The target was a DUF4325 domain-containing protein from Bacillales, with this sequence: MKNNFELEIDNTVTKLAGNPLGKKIYQSQVLKEIDYEKEIMIVFPDRIDTIASSFIQGFFEDMVSKIGVNGIVSQVTIKSSIPDIKDLIVKNLI

The starting nanobody, numbered sequentially along its chain, was this: EVQLLESGGGEVQPGGSLRLSCAASGFSGVFPAMSWYRQAPGKQREWVSTISYEGKTHYAESVKGRFTISRDNAKNTLYLQMSSLRAEDTAVYYCAAMNIDEENSKIYQYWGQGTLVTVKP

Computed backbone of the complex, before any changes:
């Protein structure tokens, strides 16, 4: 569906780290299809139990540049097995 | 009740300068982030700039080098110094603030009523 991004991550990976990895996944799987005029859904595989601040900063960098952190709060839903994932993401982008 | 009140808007010639202010009241803490947004007639609201409590700044590409965001944490006041203004900067400028309540997993956003900036053609 439009603006629903189910991220494809190697099935042996349970932890996401690194700004370059965050940028690469965003650029390869999200950038060309994202519509910032609509609600956005980002889905992390349930097996991912850790997302480091460096990954968050790399992945969301373009989103921040387009809609700001307030826009991420308002327009972006994040699905993850990590508790309070949206709070974690926003804290790491301020 | 949290209130944000913008001021400093007005009419200006191309190439001119304006300084916007946003006074926050009704909040006993400090906002982790404060931002400026703007909305031109017939367009969607767009992000302009953000500053963190620690002073880290971020700018939209369209305003880099021309706009400077700052804040006075003691006065709970946000500023936007605008210079080299262009016709495309004409918009209502909105102040926004964000608070993160980690204990209750809530993010609070607050918006001002806006101040109009008109850059004459």
């Amino acid at each position: 569906m439009k603006n629903n991004f189910e991220l494809e991550i190697d099935n042996t990976v349970t932890k996401l780290a690194g700004n370059p990895l965050g940028k690469k996944i965003y650029q390869s799987q999200v950038l060309k299809e994202i519509d910032y005029e609509k609600e956005i859904m980002i889905v992390f595989p349930d097996r991912i139990d850790t997302i480091a601040s460096s990954f968050i900063q790399g992945f969301f960098e373009d989103m921040v540049s387009k809609i700001g952190v307030n826009g991420i709060v308002s327009q972006v839903t994040i699905k993850s097995s990590i508790p309070d994932i949206k709070d974690l993401i926003v804290k790491n982008l301020i | 009740e949290v209130q944000l009140l913008e001021s400093g808007g007005g009419e200006v010639q191309p190439g001119g300068s304006l300084r916007l202010s946003c006074a926050a009241s009704g909040f006993s803490g400090v906002f982790p982030a404060m931002s400026w947004y703007r909305q031109a007639p017939g367009k969607q609201r767009e992000w302009v700039s953000t500053i963190s409590y620690e002073g880290k700044t971020h700018y939209a590409e369209s305003v880099k080098g021309r706009f400077t965001i700052s804040r006075d944490n003691a006065k709970n006041t946000l500023y936007l110094q605008m210079s080299s203004l262009r016709a495309e900067d004409t918009a209502v400028y909105y102040c926004a603030a964000m608070n993160i309540d980690e204990e209750n997993s809530k993010i609070y956003q607050y918006w001002g009523q806006g101040t109009l900036v008109t850059v004459k053609p």

All structures and binding effects here were computed rather than measured, and they may be mistaken.

## Mutant 1: I107V

Let's begin in the nanobody's CDR3, where I107 lay against target residues V73, K86, D87 and V90. Shortening it to valine was strongly disfavored by the calculation, which no longer placed the nanobody reliably. Valine is just one carbon smaller, so the starting interface may have depended on that extra reach. The starting design remained our template, the best design so far.

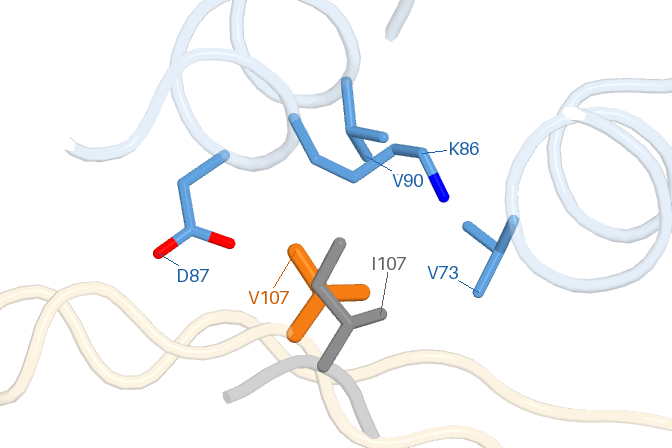
I107V is shown with the old side chain in gray, the new one in orange, and target V73, K86, D87 and V90 in blue. These views use one predicted model apiece and draw its polar contacts as dashes; some don't hold up in repeat predictions, and the text doesn't count them.

## Mutant 2: S52I+S105Y

Two serines grew larger together. In CDR2, S52 only grazed target I94, while in CDR3, S105 hydrogen-bonded to target D84. The predicted effect was strongly negative, and no dependable binding mode emerged. Tyrosine may have been too long to preserve the hydrogen bond, but either mutation could have been responsible.

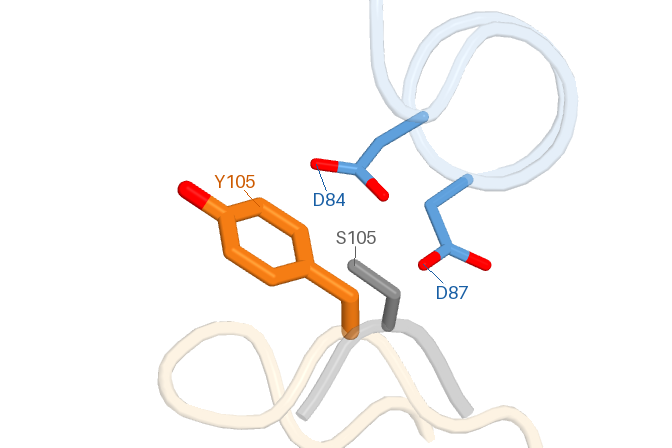
S105Y appears beside target D84 and D87.

## Mutant 3: K106P

Next, proline replaced K106, a CDR3 residue that hardly met target D87. The calculation heavily disfavored it and left the complex uncertain. With so little contact to lose, the likelier cause was the backbone: proline restricts its angles and could have reshaped the loop.

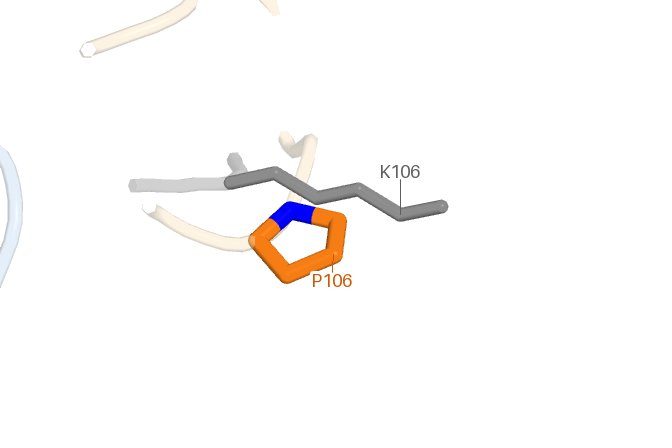
The nanobody's K106P mutation is seen up close.

## Mutant 4: Q109Y

Farther along CDR3, Q109 hydrogen-bonded to target N70 and S74 and rested against N70 and V73. Tyrosine here had a large negative predicted effect, with no convincing placement on the target. A rigid ring probably could not fit where the slender glutamine had reached two polar partners.

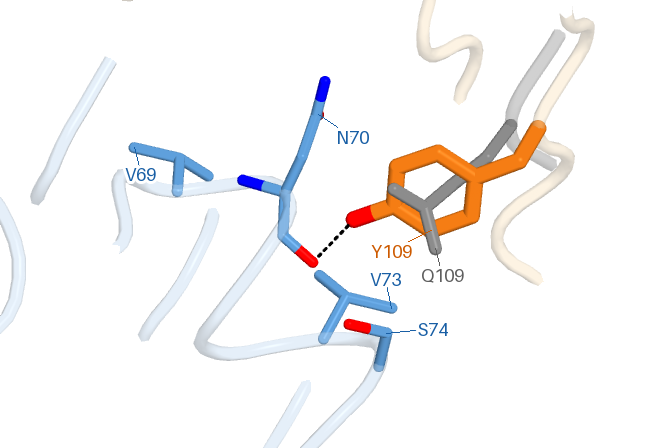
Q109Y is shown with target V69, N70, V73 and S74.

## Mutant 5: M98L

M98, also in CDR3, touched the target's helical residues V69, N70 and V73. Leucine in its place was favored by the calculation, and M98L entered the template. L98 kept the contacts with V69 and N70, though not V73, and framework Y37 gained packing against target I67. Leucine is similarly hydrophobic but less flexible, which may have helped the surfaces settle together.

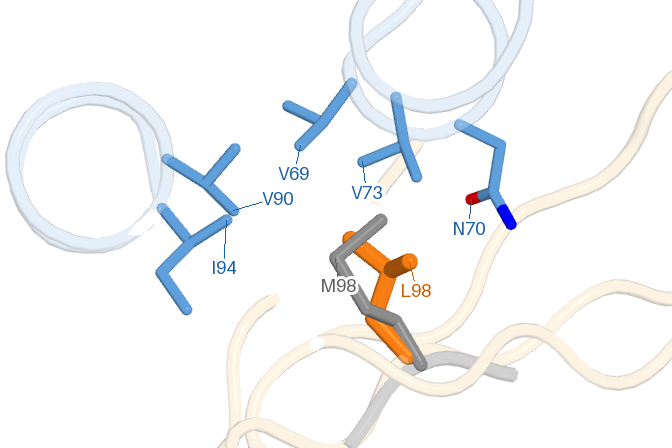
M98L appears with target V69, N70, V73, V90 and I94.

## Mutant 6: S35T+S105Y

In this template, S35 of CDR1 only brushed target N70, and CDR3's S105 still hydrogen-bonded to target D84. Changing them to threonine and tyrosine was strongly disfavored, leaving no trustworthy model of the complex. S105Y had now appeared in two poor mutants, which cast suspicion on it, although it was never tested alone.

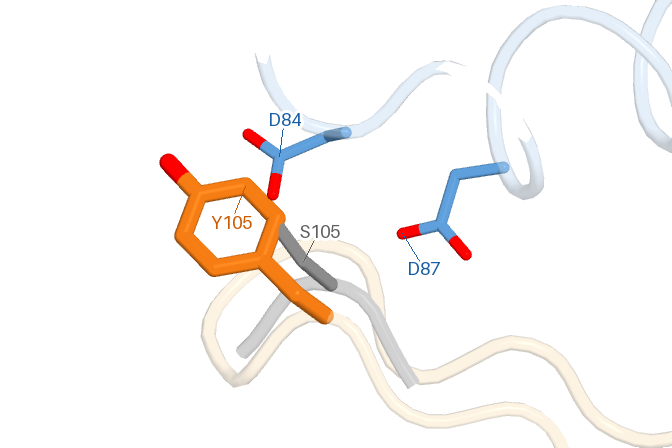
Target D84 and D87 are drawn next to S105Y.

## Mutant 7: I100V

Here valine replaced I100, a CDR3 residue lying against target K91. The predicted effect was negative. V100 still touched K91, and the nanobody's L98 even gained contact with target V73, so the contacts alone did not explain the result. Perhaps the smaller side chain buried less nonpolar surface.

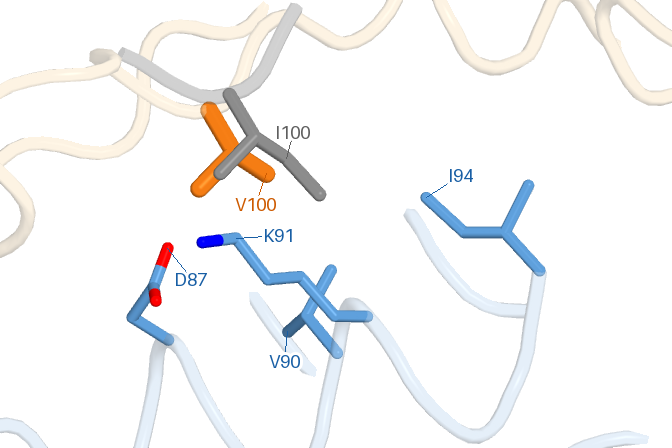
I100V is shown among target D87, V90, K91 and I94.

## Mutant 8: A96H+Q109L

These mutations sat at opposite ends of CDR3. A96 scarcely reached target N70, while Q109 hydrogen-bonded to target N70 and S74 and touched V73. The calculation strongly disfavored the pair and could not settle on a binding arrangement. Histidine may have crowded N70, and leucine's side chain cannot form hydrogen bonds, so both were plausible causes.

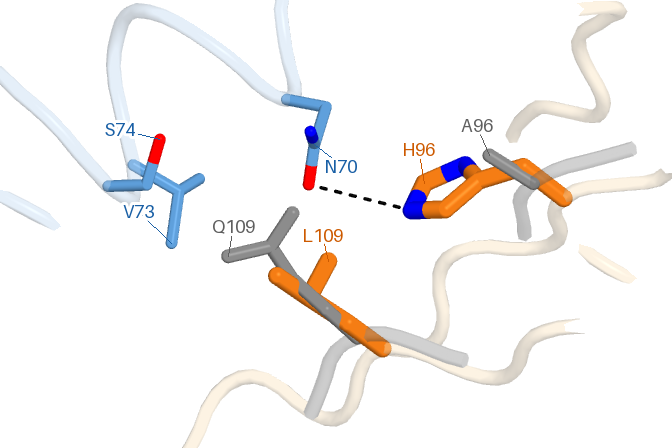
A96H+Q109L appears with target N70, V73 and S74.

## Mutant 9: E102P

In the middle of CDR3, E102 leaned on target K91 and formed a salt bridge with it. Proline at this position was disfavored by the calculation. P102 made no lasting contact with the target, and the cost could have come from losing the charge pair or from stiffening the loop.

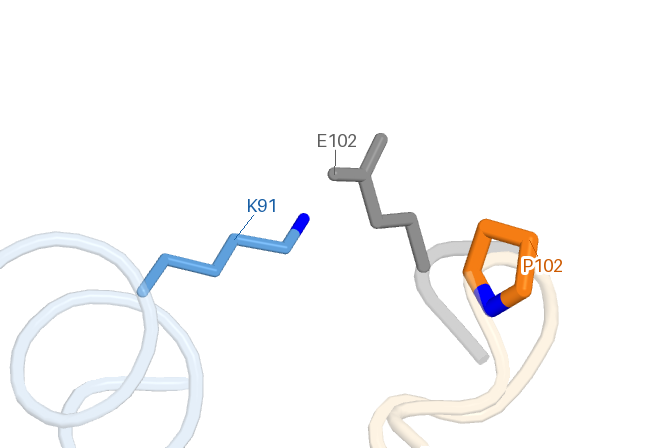
E102P is shown beside target K91.

## Mutant 10: S52Y

Back in CDR2, S52 had no consistent contact with the target. With tyrosine there, the predicted effect was strongly positive, and S52Y joined M98L in the template. Y52 reached target I94, probably covering that hydrophobic loop residue with its ring as serine could not.

The interface also shifted elsewhere. The nanobody's A96 and L98 gained target N70 and V73, respectively, and framework W47 traded target V64 for K66. CDR3's E102 lost its contact with target K91, so that salt bridge was evidently dispensable in this arrangement.

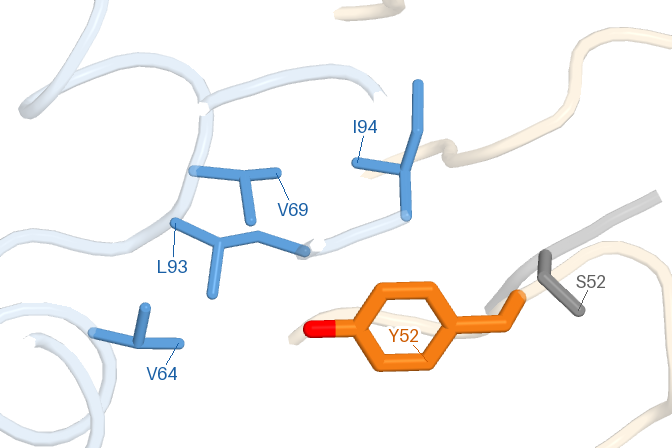
S52Y appears with target V64, V69, L93 and I94.

## Mutant 11: P32R+L98D

Now two charges came in. P32 in CDR1 had touched target I94, and L98 in CDR3 had sat against target V69, N70, V73 and I94. This mutant was heavily disfavored, and its position on the target became uncertain. Burying a charge against mostly nonpolar residues is costly, and either mutation might have paid that price.

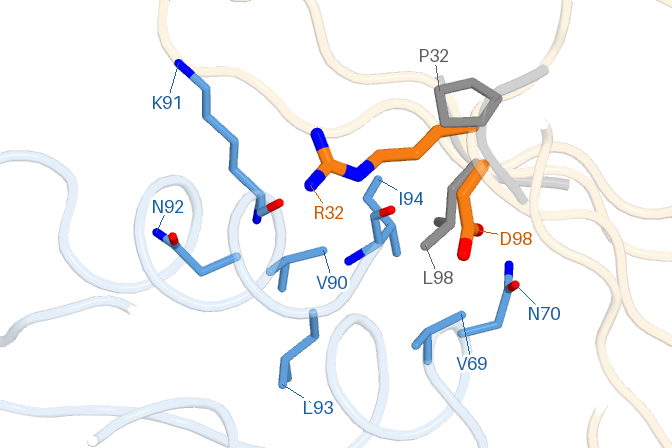
P32R+L98D is overlaid on the template's pose, with target residues including V69, N70, V90 and I94.

## Mutant 12: L98F

What about phenylalanine for the nanobody's L98, facing the same target V69, N70, V73 and I94? The predicted effect was large and negative, with no reliable complex to inspect. Leucine had outdone both methionine and phenylalanine, which suggested that shape mattered as well as hydrophobicity, and that the ring was too bulky.

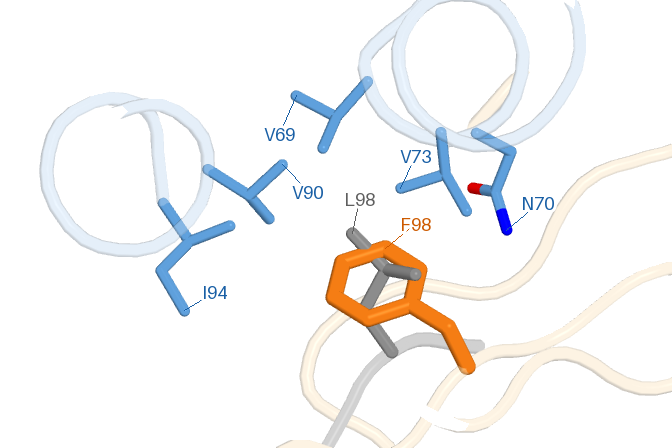
L98F is shown among target V69, N70, V73, V90 and I94.

## Mutant 13: H58R+I107V

H58 in CDR2 had no stable target partner. I107 in CDR3 touched target D87 and V90, with a backbone hydrogen bond to D87. The calculation favored this pair, and both mutations were carried into the template.

R58 now lay against target V64, V107 kept the isoleucine's contacts, and the nanobody's Q109 regained a hydrogen bond to target S74. Remember that I107V alone had been strongly disfavored in the starting design. Arginine's long side chain may have compensated, or the intervening mutations may have made valine acceptable, so neither mutation could claim the gain alone.

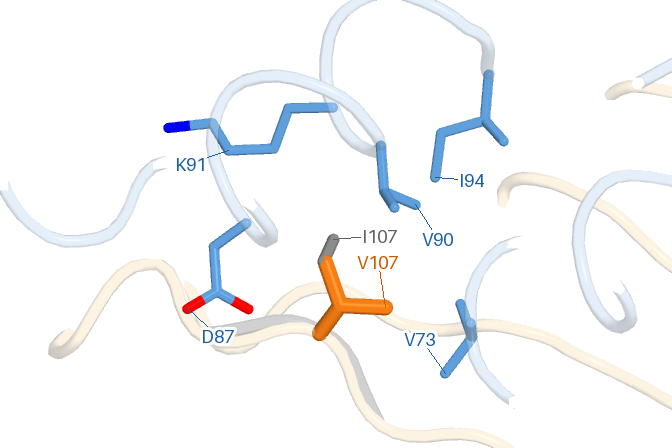
I107V appears with target V73, D87, V90, K91 and I94.

## Mutant 14: S35Y

S35 in CDR1 made only glancing contact with target V69 and N70. Replacing it with tyrosine had a strongly negative predicted effect, and no credible docking remained. Light contact need not mean spare room: this serine probably occupied a space too tight for a ring.

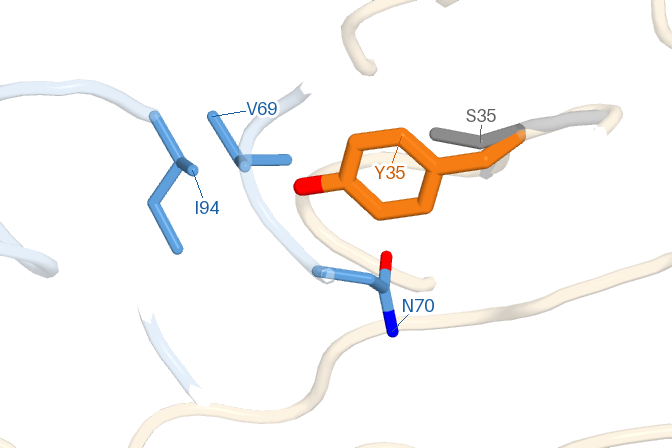
S35Y is superimposed on the template's pose, beside target V69, N70 and I94.

## Mutant 15: A33M+Q109L

A33 in CDR1 touched target I94, and Q109 in CDR3 bonded to target N70 and S74 while resting on V73. Methionine and leucine together were strongly disfavored by the calculation.

M33 reached target V69 and N70 as well as I94, while L109 touched N70 and V73 without the hydrogen bonds. Target N70 also lost its packing with nanobody A96 and its bond to the backbone of nanobody A97, and the neighboring L98 exchanged target V69 for V90. The added nonpolar contact apparently could not make up for the disturbed polar network.

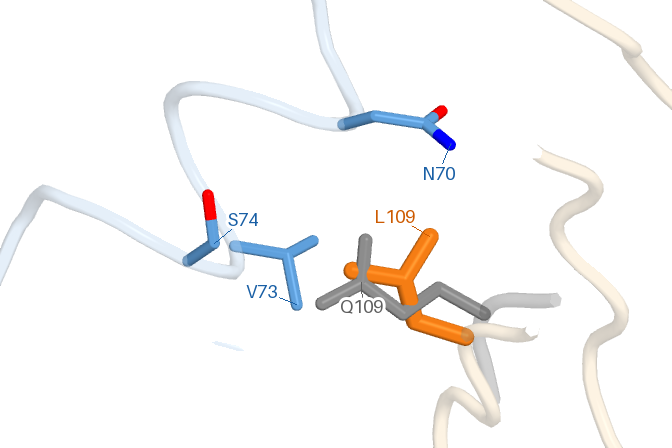
Q109L is shown with target N70, V73 and S74.

## Mutant 16: S105G

By now, CDR3's S105 merely skimmed target D87 and K91. Trimming it to glycine was essentially neutral in the calculation, and the template kept serine. G105 still brushed D87, suggesting that the hydroxyl contributed little at this stage.

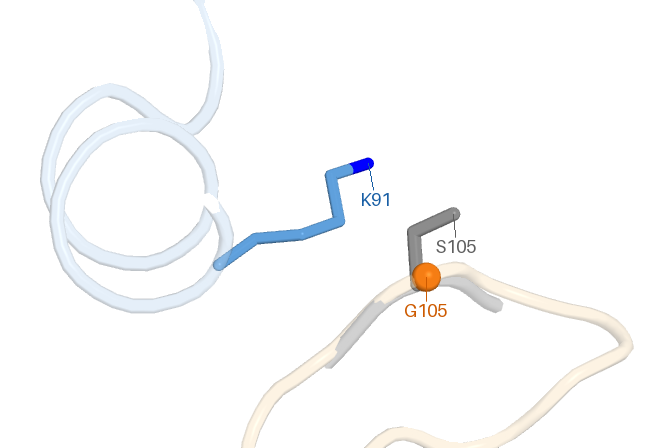
S105G appears near target K91.

## Mutant 17: Q109M

Methionine is close in size to glutamine, and here it replaced the nanobody's Q109, which bonded to target N70 and S74 and touched V73. The predicted effect was negative. M109 lay against all three residues but formed neither hydrogen bond. That was our clearest sign that the amide itself mattered, consistent with the tyrosine and leucine mutants.

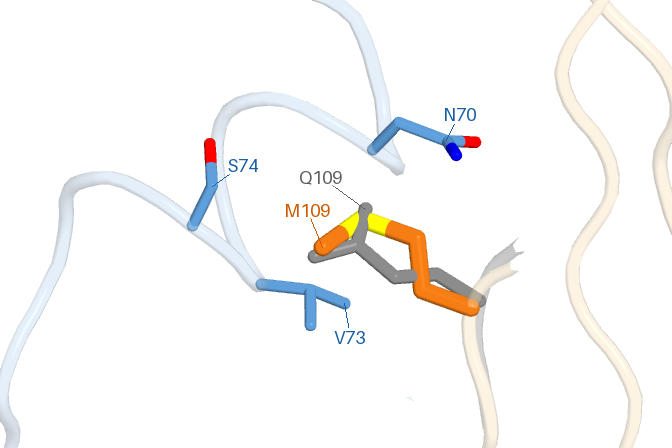
Target N70, V73 and S74 are drawn around Q109M.

## Mutant 18: Y52K

Lysine then replaced Y52, the CDR2 ring resting on target I94. The calculation disfavored this by a wide margin. K52 formed a hydrogen bond to the backbone of I94, but the packing was gone. Framework Y37 also lost its packing against target I67, and CDR3's A96 and A97 lost their contacts with target N70. The ring may therefore have helped seat the whole nanobody.

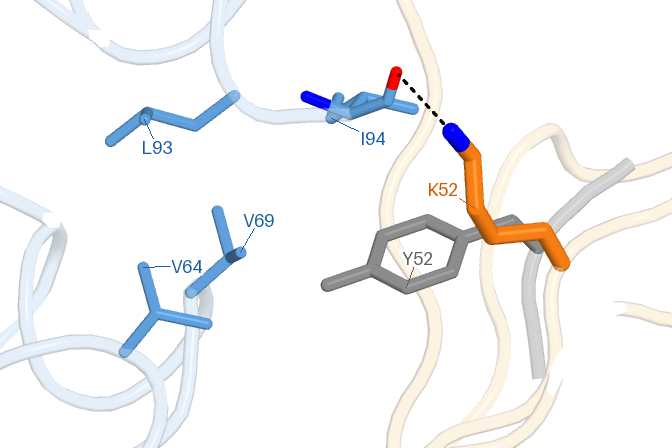
Y52K is shown with target V64, V69, L93 and I94.

## Mutant 19: R58E+V107I

This pair reversed the charge of CDR2's R58, which touched target V64, and restored isoleucine at CDR3's V107, which met target D87 and V90. The prediction was about unchanged, so the template stayed. E58 only grazed V64, and I107 kept the valine's contacts. The nanobody's Y52 gained target V69, while its Q109 lost the bond to target S74. Either the effects offset each other, or both positions were fairly tolerant in this setting.

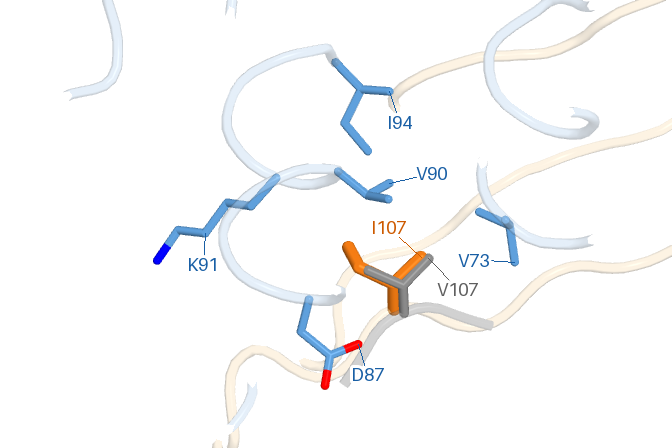
V107I appears among target V73, D87, V90, K91 and I94.

## What the predictions favored

The best design overall was mutant 13, carrying S52Y+H58R+M98L+I107V: EVQLLESGGGEVQPGGSLRLSCAASGFSGVFPAMSWYRQAPGKQREWVSTIYYEGKTRYAESVKGRFTISRDNAKNTLYLQMSSLRAEDTAVYYCAALNIDEENSKVYQYWGQGTLVTVKP

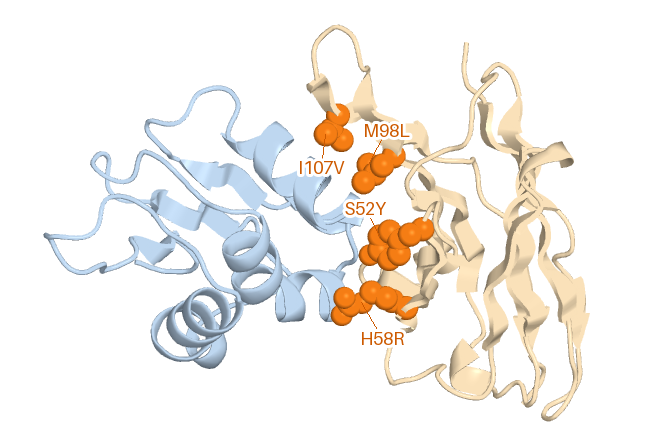
The final complex shows the target in pale blue and the nanobody in pale orange, with side chains that differ from the start as orange spheres.

The calculation strongly favored this design over the start and modelled its interface with confidence. So what did this target want from a binder?

First, the predictions favored a close polar fit around target N70. On the nanobody, that meant glutamine at 109, also bonding to target S74, and a backbone hydrogen bond from A97, with small residues at 33, 35 and 96. Framework Y37 and W111 flanked N70, while framework W47 covered target S65 through G68.

Second, they favored well-shaped hydrophobic cover for target V69, V73, V90 and I94. Leucine at nanobody position 98 and tyrosine at 52 each helped as single mutations, and isoleucine was preferred to valine at 100. Position 107 accepted either of those two, but only in the later designs, and alongside changes at 58.

Finally, the predictions argued against rings at nanobody positions 35, 98 and 109, nonpolar replacements for Q109, lysine at 52, and proline at 102 or 106. Charges at 32 and 98 and tyrosine at 105 were also suspect, though tested only in pairs. The largest predicted gain came from reaching a hydrophobic target residue while preserving the fit around N70.